Residue replacements in a nanobody against a Salinibacter ruber T9SS type A sorting domain-containing protein

Target sequence: MGTYPNPVQSQATVRYTLTEQQEVTLRLCDMLGRQVRTVLNEEQAGRHERTLDAGSLPSGVYFLQLRSNGQTRTQKLTVVR

Starting nanobody sequence: QVQLQESGGGLVQAGGSLRLSCAASGRTSGIDTWAWFRQTPGKEREFVAAIDYVINKPLYADSVKGRLTISRGNAKNTVSLQMNVLKPDDTAVYYCAALEVTGYGFSIYWGQGTQVTVSS

Computed backbone of the complex, before any changes:
């Protein structure tokens, strides 16, 4: 999973690849562990790019979590204004 | 694990300055981001500032931009918060936090907090 730009001001692109059709959850959390966004929750396979709109988020440090097939991938996302 | 100790809090008049410090002990090799939060009674902790310790790149909440400065401290594994032109609204318990991120998750370590009181 890759995310750019990072730091982000308004929009970030999230890239990931799934080897088989499976349930995928992509969510954004703050440093207090609160989920601030559900970016997607659906069945998917293959290579994907998603746009994350960070323009409404306060400046801060966030965590982007991709959960699929019982595994979790985490990336730090820094939002600047 | 990682233990954090804040210092530098106290009572100050409006318009004054304080410098908070946070020292880390224990296993710090995985820590790449340090932060300050603050909390008033009855409210959730509020983000104040963060710094990427390796590249020394700061980030601020809009409410404190221009008045508060986060930086690496002079001692190893320390971070500081210079607080200028303090207002009564800055009265809070200030918490240091350290962030460890892996490809599989994250851990956040918190200090015990230091009280900052700004009198009018």
């Amino acid at each position: 999973m890759g995310t750019y730009p990072n730091p982000v001001q308004s929009q970030a692109t999230v890239r990931y690849t799934l080897t088989e059709q499976q349930e995928v959850t992509l969510r954004l959390c703050d440093m207090l562990g609160r989920q601030v966004r559900t970016v997607l929750n659906e069945e998917q396979a293959g290579r994907h790019e998603r746009t994350l709109d960070a323009g409404s988020l306060p400046s801060g440090v966030y965590f982007l979590q991709l959960r699929s097939n019982g595994q979790t991938r985490t990336q730090k996302l820094t939002v600047v204004r | 694990q990682v233990q954090l100790q804040e210092s530098g809090g106290g009572l100050v008049q409006a318009g004054g300055s304080l410098r908070l410090s946070c020292a880390a002990s224990g296993r710090t090799s995985g820590i790449d981001t340090w932060a300050w939060f603050r909390q008033t009674p009855g409210k959730e902790r509020e983000f104040v500032a963060a710094i990427d310790y390796v590249i020394n790149k700061p980030l601020y909440a809009d409410s404190v931009k221009g008045r508060l400065t986060i930086s690496r401290g002079n001692a190893k594994n320390t971070v500081s918060l210079q607080m200028n032109v303090l207002k009564p609204d800055d009265t809070a318990v200030y918490y240091c936090a350290a962030l460890e991120v892996t490809g599989y998750g994250f851990s956040i370590y918190w200090g015990q907090g230091t009280q900052v009181t700004v009198s009018s």

The site comprised a strand surface, including target V61, F63, T74, K76 and T78, and adjoining loops, including target M31, L32 and R34. Numbering is sequential along each chain rather than by an antibody scheme, and residues are the binder's unless labelled as the target's. All structures and binding outcomes were estimated by computation, and none was measured.

In the starting design, CDR3 residues L99, V101, F106 and I108 gathered around target F63, while the backbone of G103 and G105 hydrogen-bonded to target T74. In CDR1, D32 and T33 made polar contacts with target K76. Framework residues F37, R45 and W110 lay against target L32, and E44 formed a salt bridge with target R34. Each round was compared with the best design up to that point, termed the parent sequence.

Round 1. The binder was altered by E100T and G105L, and its predicted grip on the target tightened. Position 100 had no steady contact before or after. L105 lost the glycine's backbone hydrogen bond to target T74, G103 lost its own, and V101 left target F63, while F106 gained packing on target T74. These contacts did not readily explain the gain. Both replacements entered the parent sequence.

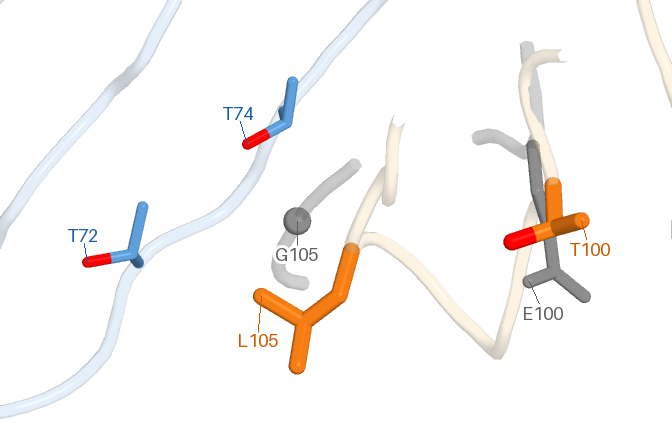
G105L and E100T near target T72 and T74, with old side chains gray, new ones orange and target residues blue. The close-ups each come from a single predicted structure, whose polar contacts are dashed; the description keeps to bonds found in a majority of the models.

Round 2. The effect of G103E and I108V on predicted binding was neutral. E103 restored the backbone hydrogen bond to target T74, a contact that does not involve its acidic side chain. V108, one carbon smaller than isoleucine, still lay against target M31 and F63, suggesting that either side chain could cover this nonpolar patch. The parent sequence was retained.

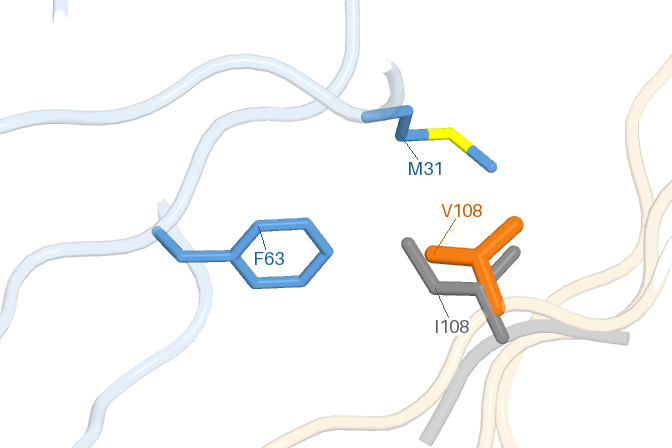
I108V with target M31 and F63.

Round 3. Introduced into the parent sequence, A50I, K57F and L99E greatly loosened predicted binding, and no reliable pose emerged. In CDR2, A50 had only grazed target V61 and K57 had made no steady contact. L99 had rested on target F63, so a partly buried carboxylate at this position was a plausible cause, although crowding by I50 was also possible. None was kept.

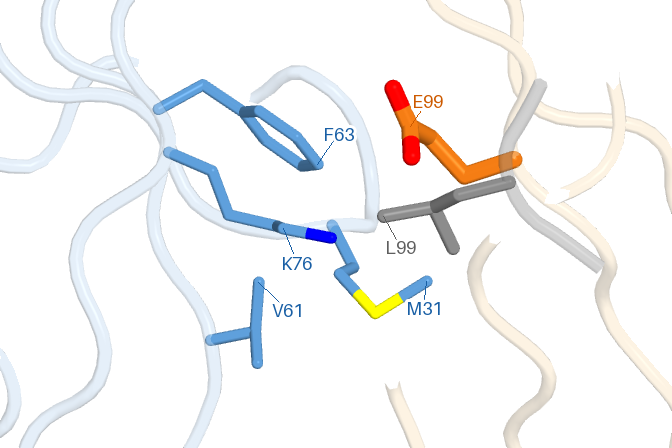
L99E with target M31, V61, F63 and K76.

Round 4. The variant carrying D52L, L99R and F106I was predicted to bind far worse than the parent sequence and could not be placed with confidence. D52L removed a CDR2 carboxylate that had paired with target K76. L99R put a charge where leucine had met target F63, and F106I removed a ring that had covered target F63, T74 and K76. Any of these could have contributed, and all were discarded.

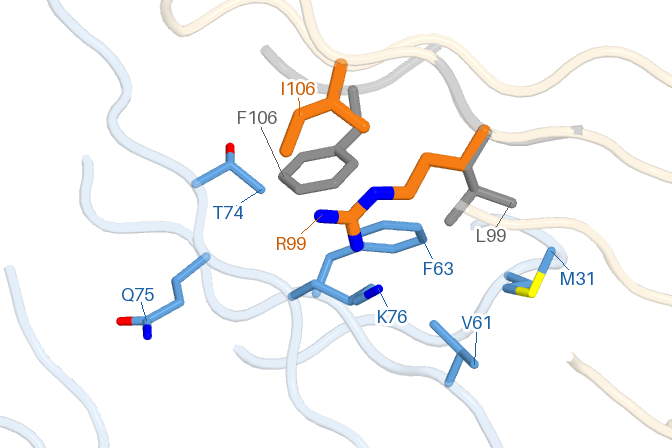
L99R and F106I, laid onto the earlier pose, with target F63, T74 and K76.

Round 5. The outcome of L59I, Y104R and F106E was no real change in predicted binding. In CDR2, I59 kept target T78 and V80 but lost target G60, and I55 reached target P7. R104 only brushed target T74, where Y104 had made a backbone hydrogen bond. E106 held target F63 but not target T74 or K76. An aromatic ring at 106 thus appeared dispensable in this combination. The parent sequence stood.

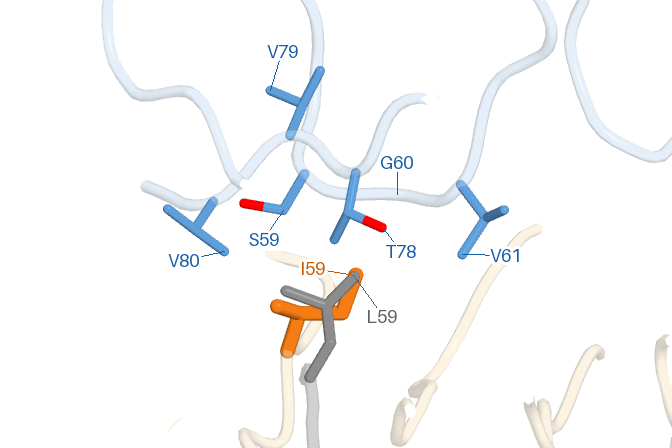
L59I with target G60, T78 and V80.

Round 6. With L59I, Y104I and I108W, predicted binding worsened. I59 now touched target S59 and T78, losing target G60 and V80, and I55 again reached target P7. I104 lost the backbone bond to target T74, while W108 remained on target M31 and F63. Since L59I had been tolerated in round 5, the branched residue at 104 or the bulk at 108 seemed the likelier cause. The variant was dropped.

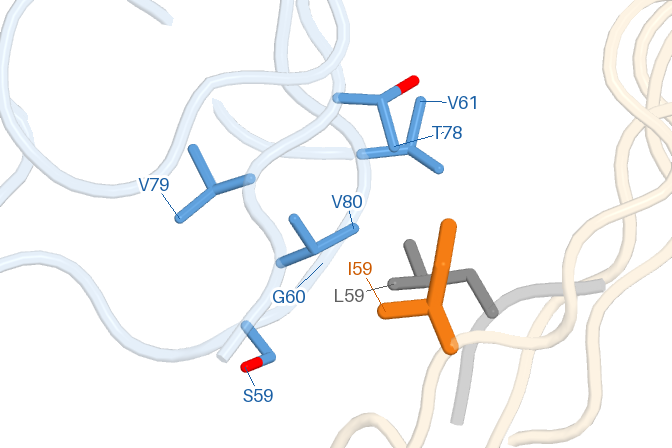
L59I with target S59, G60, T78 and V80.

Round 7. The binder was altered by L59K, Y104V and F106Y, and its predicted grip loosened sharply, leaving no dependable pose. L59K brought a charge to the uncharged patch of target G60, T78 and V80. Y104V changed a residue whose backbone had bonded to target T74, and F106Y added a hydroxyl to the ring on target F63. Their effects could not be separated, and none was retained.

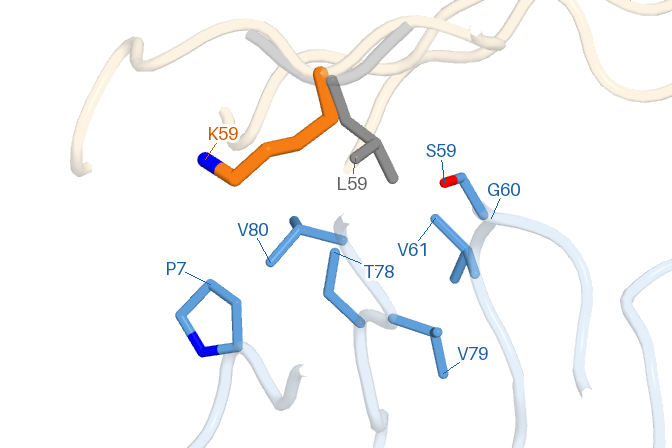
L59K with target G60, T78 and V80.

Round 8. The effect of L59F, Y104F and F106R was a large reduction in predicted binding, and the pose shifted. F59 spread onto target S59 and V61, F104 met target R73 and T74, and R106 hydrogen-bonded to the backbone of target M31. D32 and T33 also gained contacts. However, A35 left target M31, R45 left target L32 and F47 left target S59, suggesting that the new contacts came at the cost of the framework's seating. The parent sequence was unchanged.

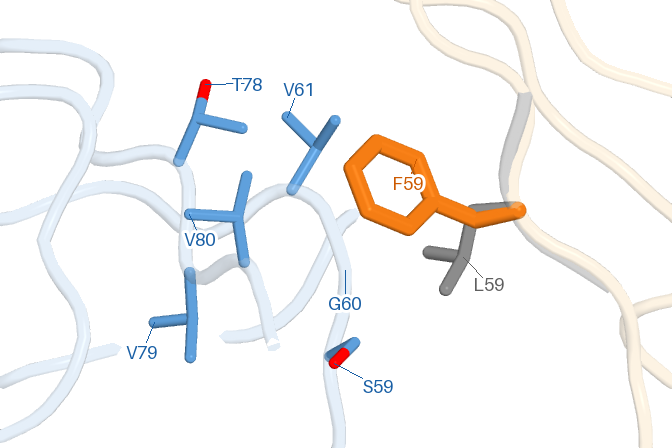
L59F with target S59, G60, V61, T78 and V80, the old binder laid onto the new pose.

Round 9. Introduced into the parent sequence, T33V, V54D and F106Y tightened predicted binding. V33 traded a hydrogen bond to target K76 for nonpolar packing on target V61. Position 54 in CDR2, previously without a steady contact, formed a salt bridge with target K76. Y106 kept the contacts of phenylalanine, D52 gained a hydrogen bond to target T78, and I55 met target P7. Better matching of both charge and nonpolar surface probably helped, though no replacement was isolated. All three were carried forward.

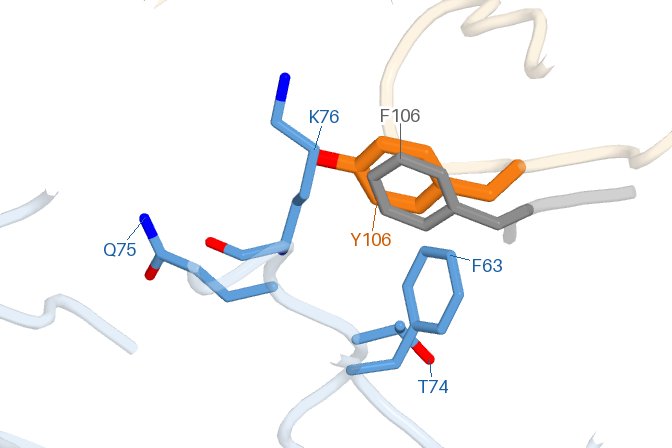
F106Y with target F63, T74 and K76.

Round 10. The variant carrying V33I, D52L and L59W was predicted to bind far worse, with no credible pose. It enlarged the side chains facing target V61 and target G60, T78 and V80, and removed the D52 bonds to target K76 and T78. Both variants containing D52L had now lost their pose, consistent with a need for this aspartate, although each carried other changes. The variant was discarded.

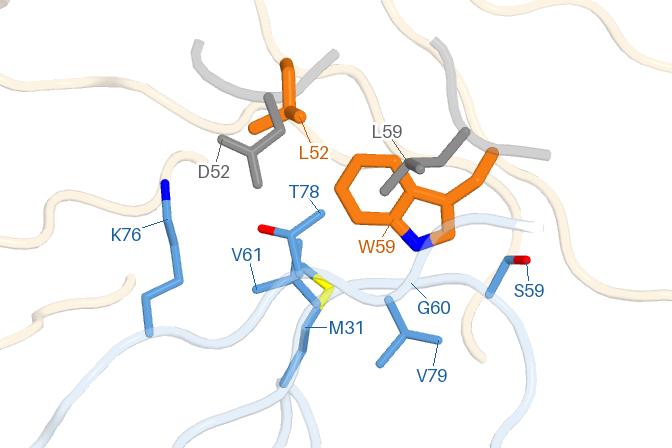
L59W and D52L with target G60, K76 and T78.

Round 11. The outcome of I55R and Y106H was a large loss of predicted binding. R55 kept target P7 and added target T78, while the smaller H106 kept target F63 and T74 but lost target K76. D52 and Y104 gained packing on target K76 and R73, respectively. These modest changes hardly explained the loss, although arginine may have been unfavorable near the positively charged target K76. Neither replacement was kept.

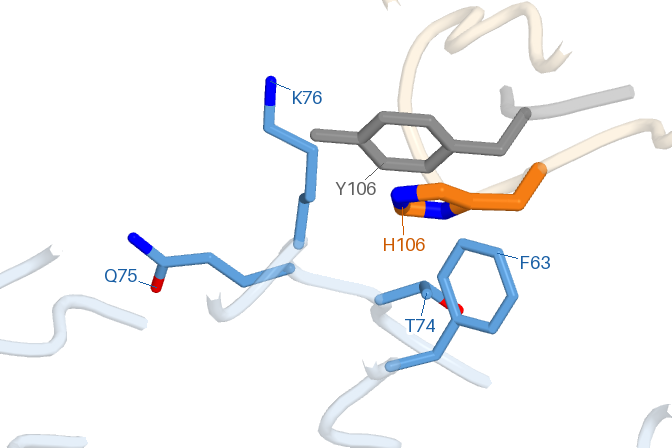
Y106H with target F63, T74 and K76.

Round 12. With D32S and G103E, predicted binding held. S32 gave up the salt bridge to target K76, V33 slipped off target V61, and position 103 made no steady contact before or after. D32 was perhaps expendable because D52 and D54 already paired with the same lysine. The parent sequence stood.

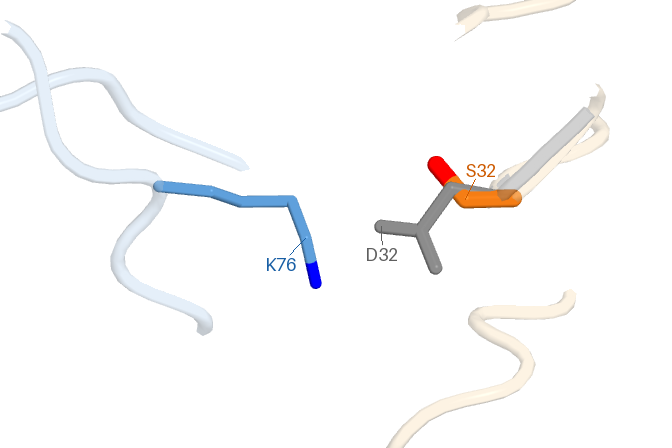
D32S with target K76.

Round 13. The binder was altered by L99K and I108L, and its predicted grip loosened. K99 still lay on target F63, and L108 on target M31 and F63. Packing on target K76 was lost by Y106 and gained by D52. As with glutamate and arginine at 99, a charge may have been poorly accommodated beside the target's aromatic ring, though the altered branching at 108 could also have mattered. Neither was retained.

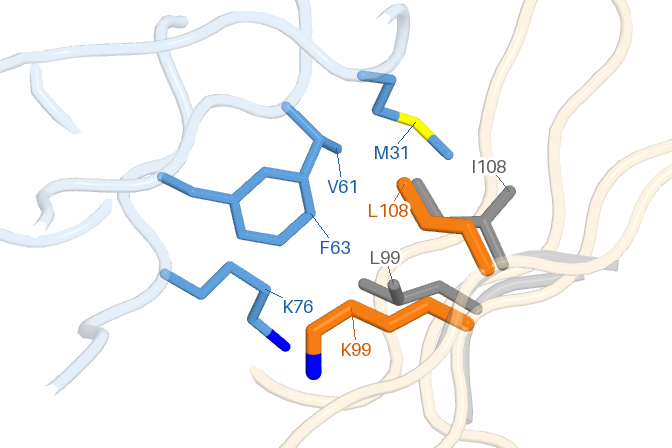
I108L and L99K with target M31, F63 and K76.

Round 14. The effect of L99A, G103E and L105G on predicted binding was an improvement. A99 still touched target F63, and both E103 and the restored G105 made backbone hydrogen bonds to target T74. V101 packed on target F63 and K76, and D52 on target K76, while D32 and Y106 lost their contacts with that lysine. The smaller residues at 99 and 105 may have let CDR3 settle closer to the strand. All three entered the parent sequence.

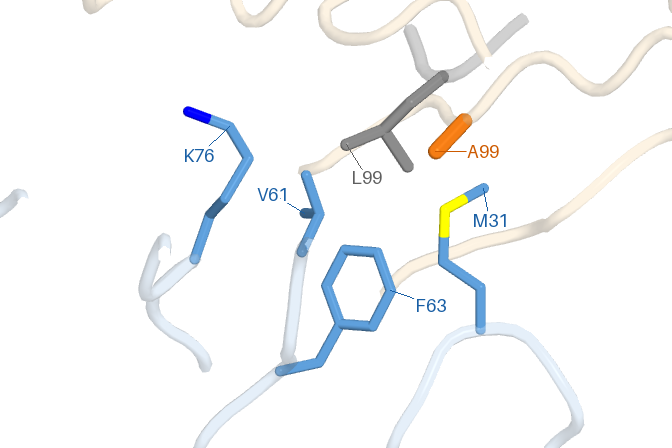
L99A with target M31, V61, F63 and K76.

Round 15. Introduced into the parent sequence, A99L and Y106P greatly loosened predicted binding. L99 remained on target F63, as did P106, which touched target T74 in place of target Q65. The backbone bonds from E103 and G105 to target T74 disappeared, as did D52 packing on target K76. Proline restricts the backbone and may have distorted this stretch of CDR3, with leucine possibly contributing. The variant was dropped.

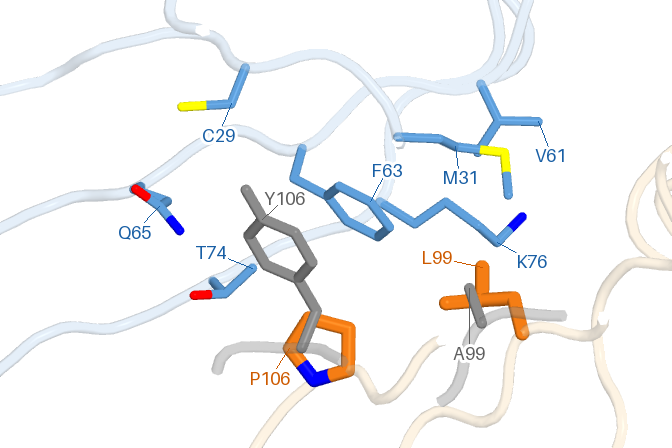
Y106P and A99L with target F63, Q65 and T74.

Round 16. The variant carrying D32W, A97D and Y104E was predicted to bind far worse. Position 32 only grazed target K76, and position 97 target M31, before and after. E104 lost the tyrosine's packing on target R73 and merely brushed target T72 and T74. V101 left target K76, while V33 gained target M31. The lost ring contact or a poorly solvated D97 near the target methionine could have been responsible. None was kept.

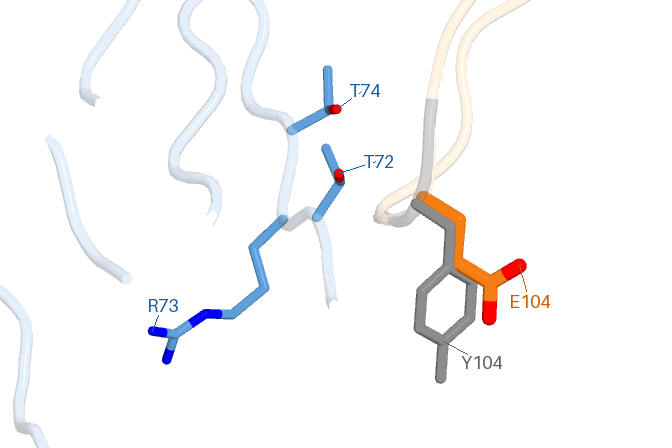
Y104E with target T72, R73 and T74.

Round 17. The outcome of A99L and I108V was a loss of predicted binding. L99 stayed on target F63, but V108 kept only target M31. V33 left target V61, A35 left target M31 and D52 lost packing on target K76, although E44 gained packing on target R34. Because I108V had been tolerated alongside leucine at 99 in round 2, the loss plausibly reflected giving up the benefit of alanine. The parent sequence was retained.

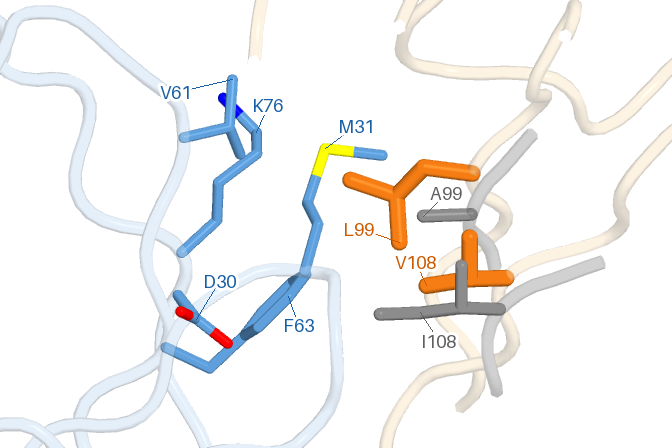
A99L and I108V with target M31, V61, F63 and K76.

The best design overall was that of round 14, which differed from the start by T33V, V54D, L99A, E100T, G103E and F106Y. It was predicted to bind far better than the starting nanobody, with a confidently modelled interface.

Final nanobody sequence: QVQLQESGGGLVQAGGSLRLSCAASGRTSGIDVWAWFRQTPGKEREFVAAIDYDINKPLYADSVKGRLTISRGNAKNTVSLQMNVLKPDDTAVYYCAAATVTEYGYSIYWGQGTQVTVSS

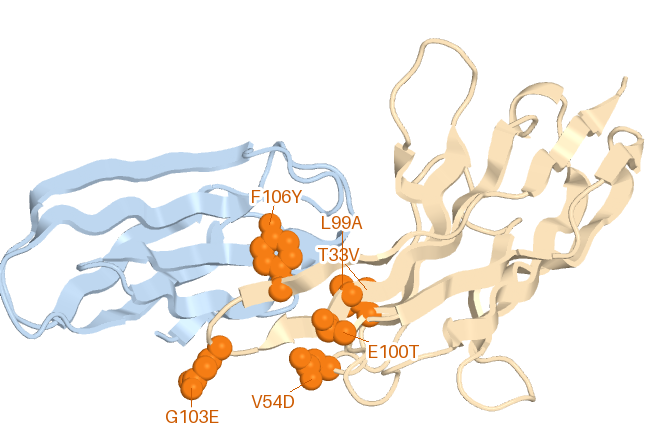
The final complex, with the target pale blue, the binder pale orange and side chains that differ from the start as orange spheres.

The predictions favored nonpolar cover over target M31, V61 and F63, supplied by V33, A35, a small A99, V101 and I108. They favored acidic residues at 52 and 54 facing target K76, with D52 also bonding to target T78, whereas the acid at 32 appeared dispensable. Medium-sized aliphatic residues suited position 55, by target P7, and position 59, by target G60, T78 and V80. In CDR3, the best design bonded to target T74 through the backbone of 103 and 105 and placed tyrosines on target R73 (Y104) and on target F63 and Q65 (Y106), although one variant lacking both rings was tolerated. Framework residues F37, E44, R45, F47 and W110 seated the binder on target M31, L32, R34, S59 and G60.

The predictions disfavored variants with a charge at 99, leucine at 52, arginine at 55, an aromatic or charged residue at 59, or proline at 106. Because replacements were always made in combination, these preferences are inferences rather than isolated effects.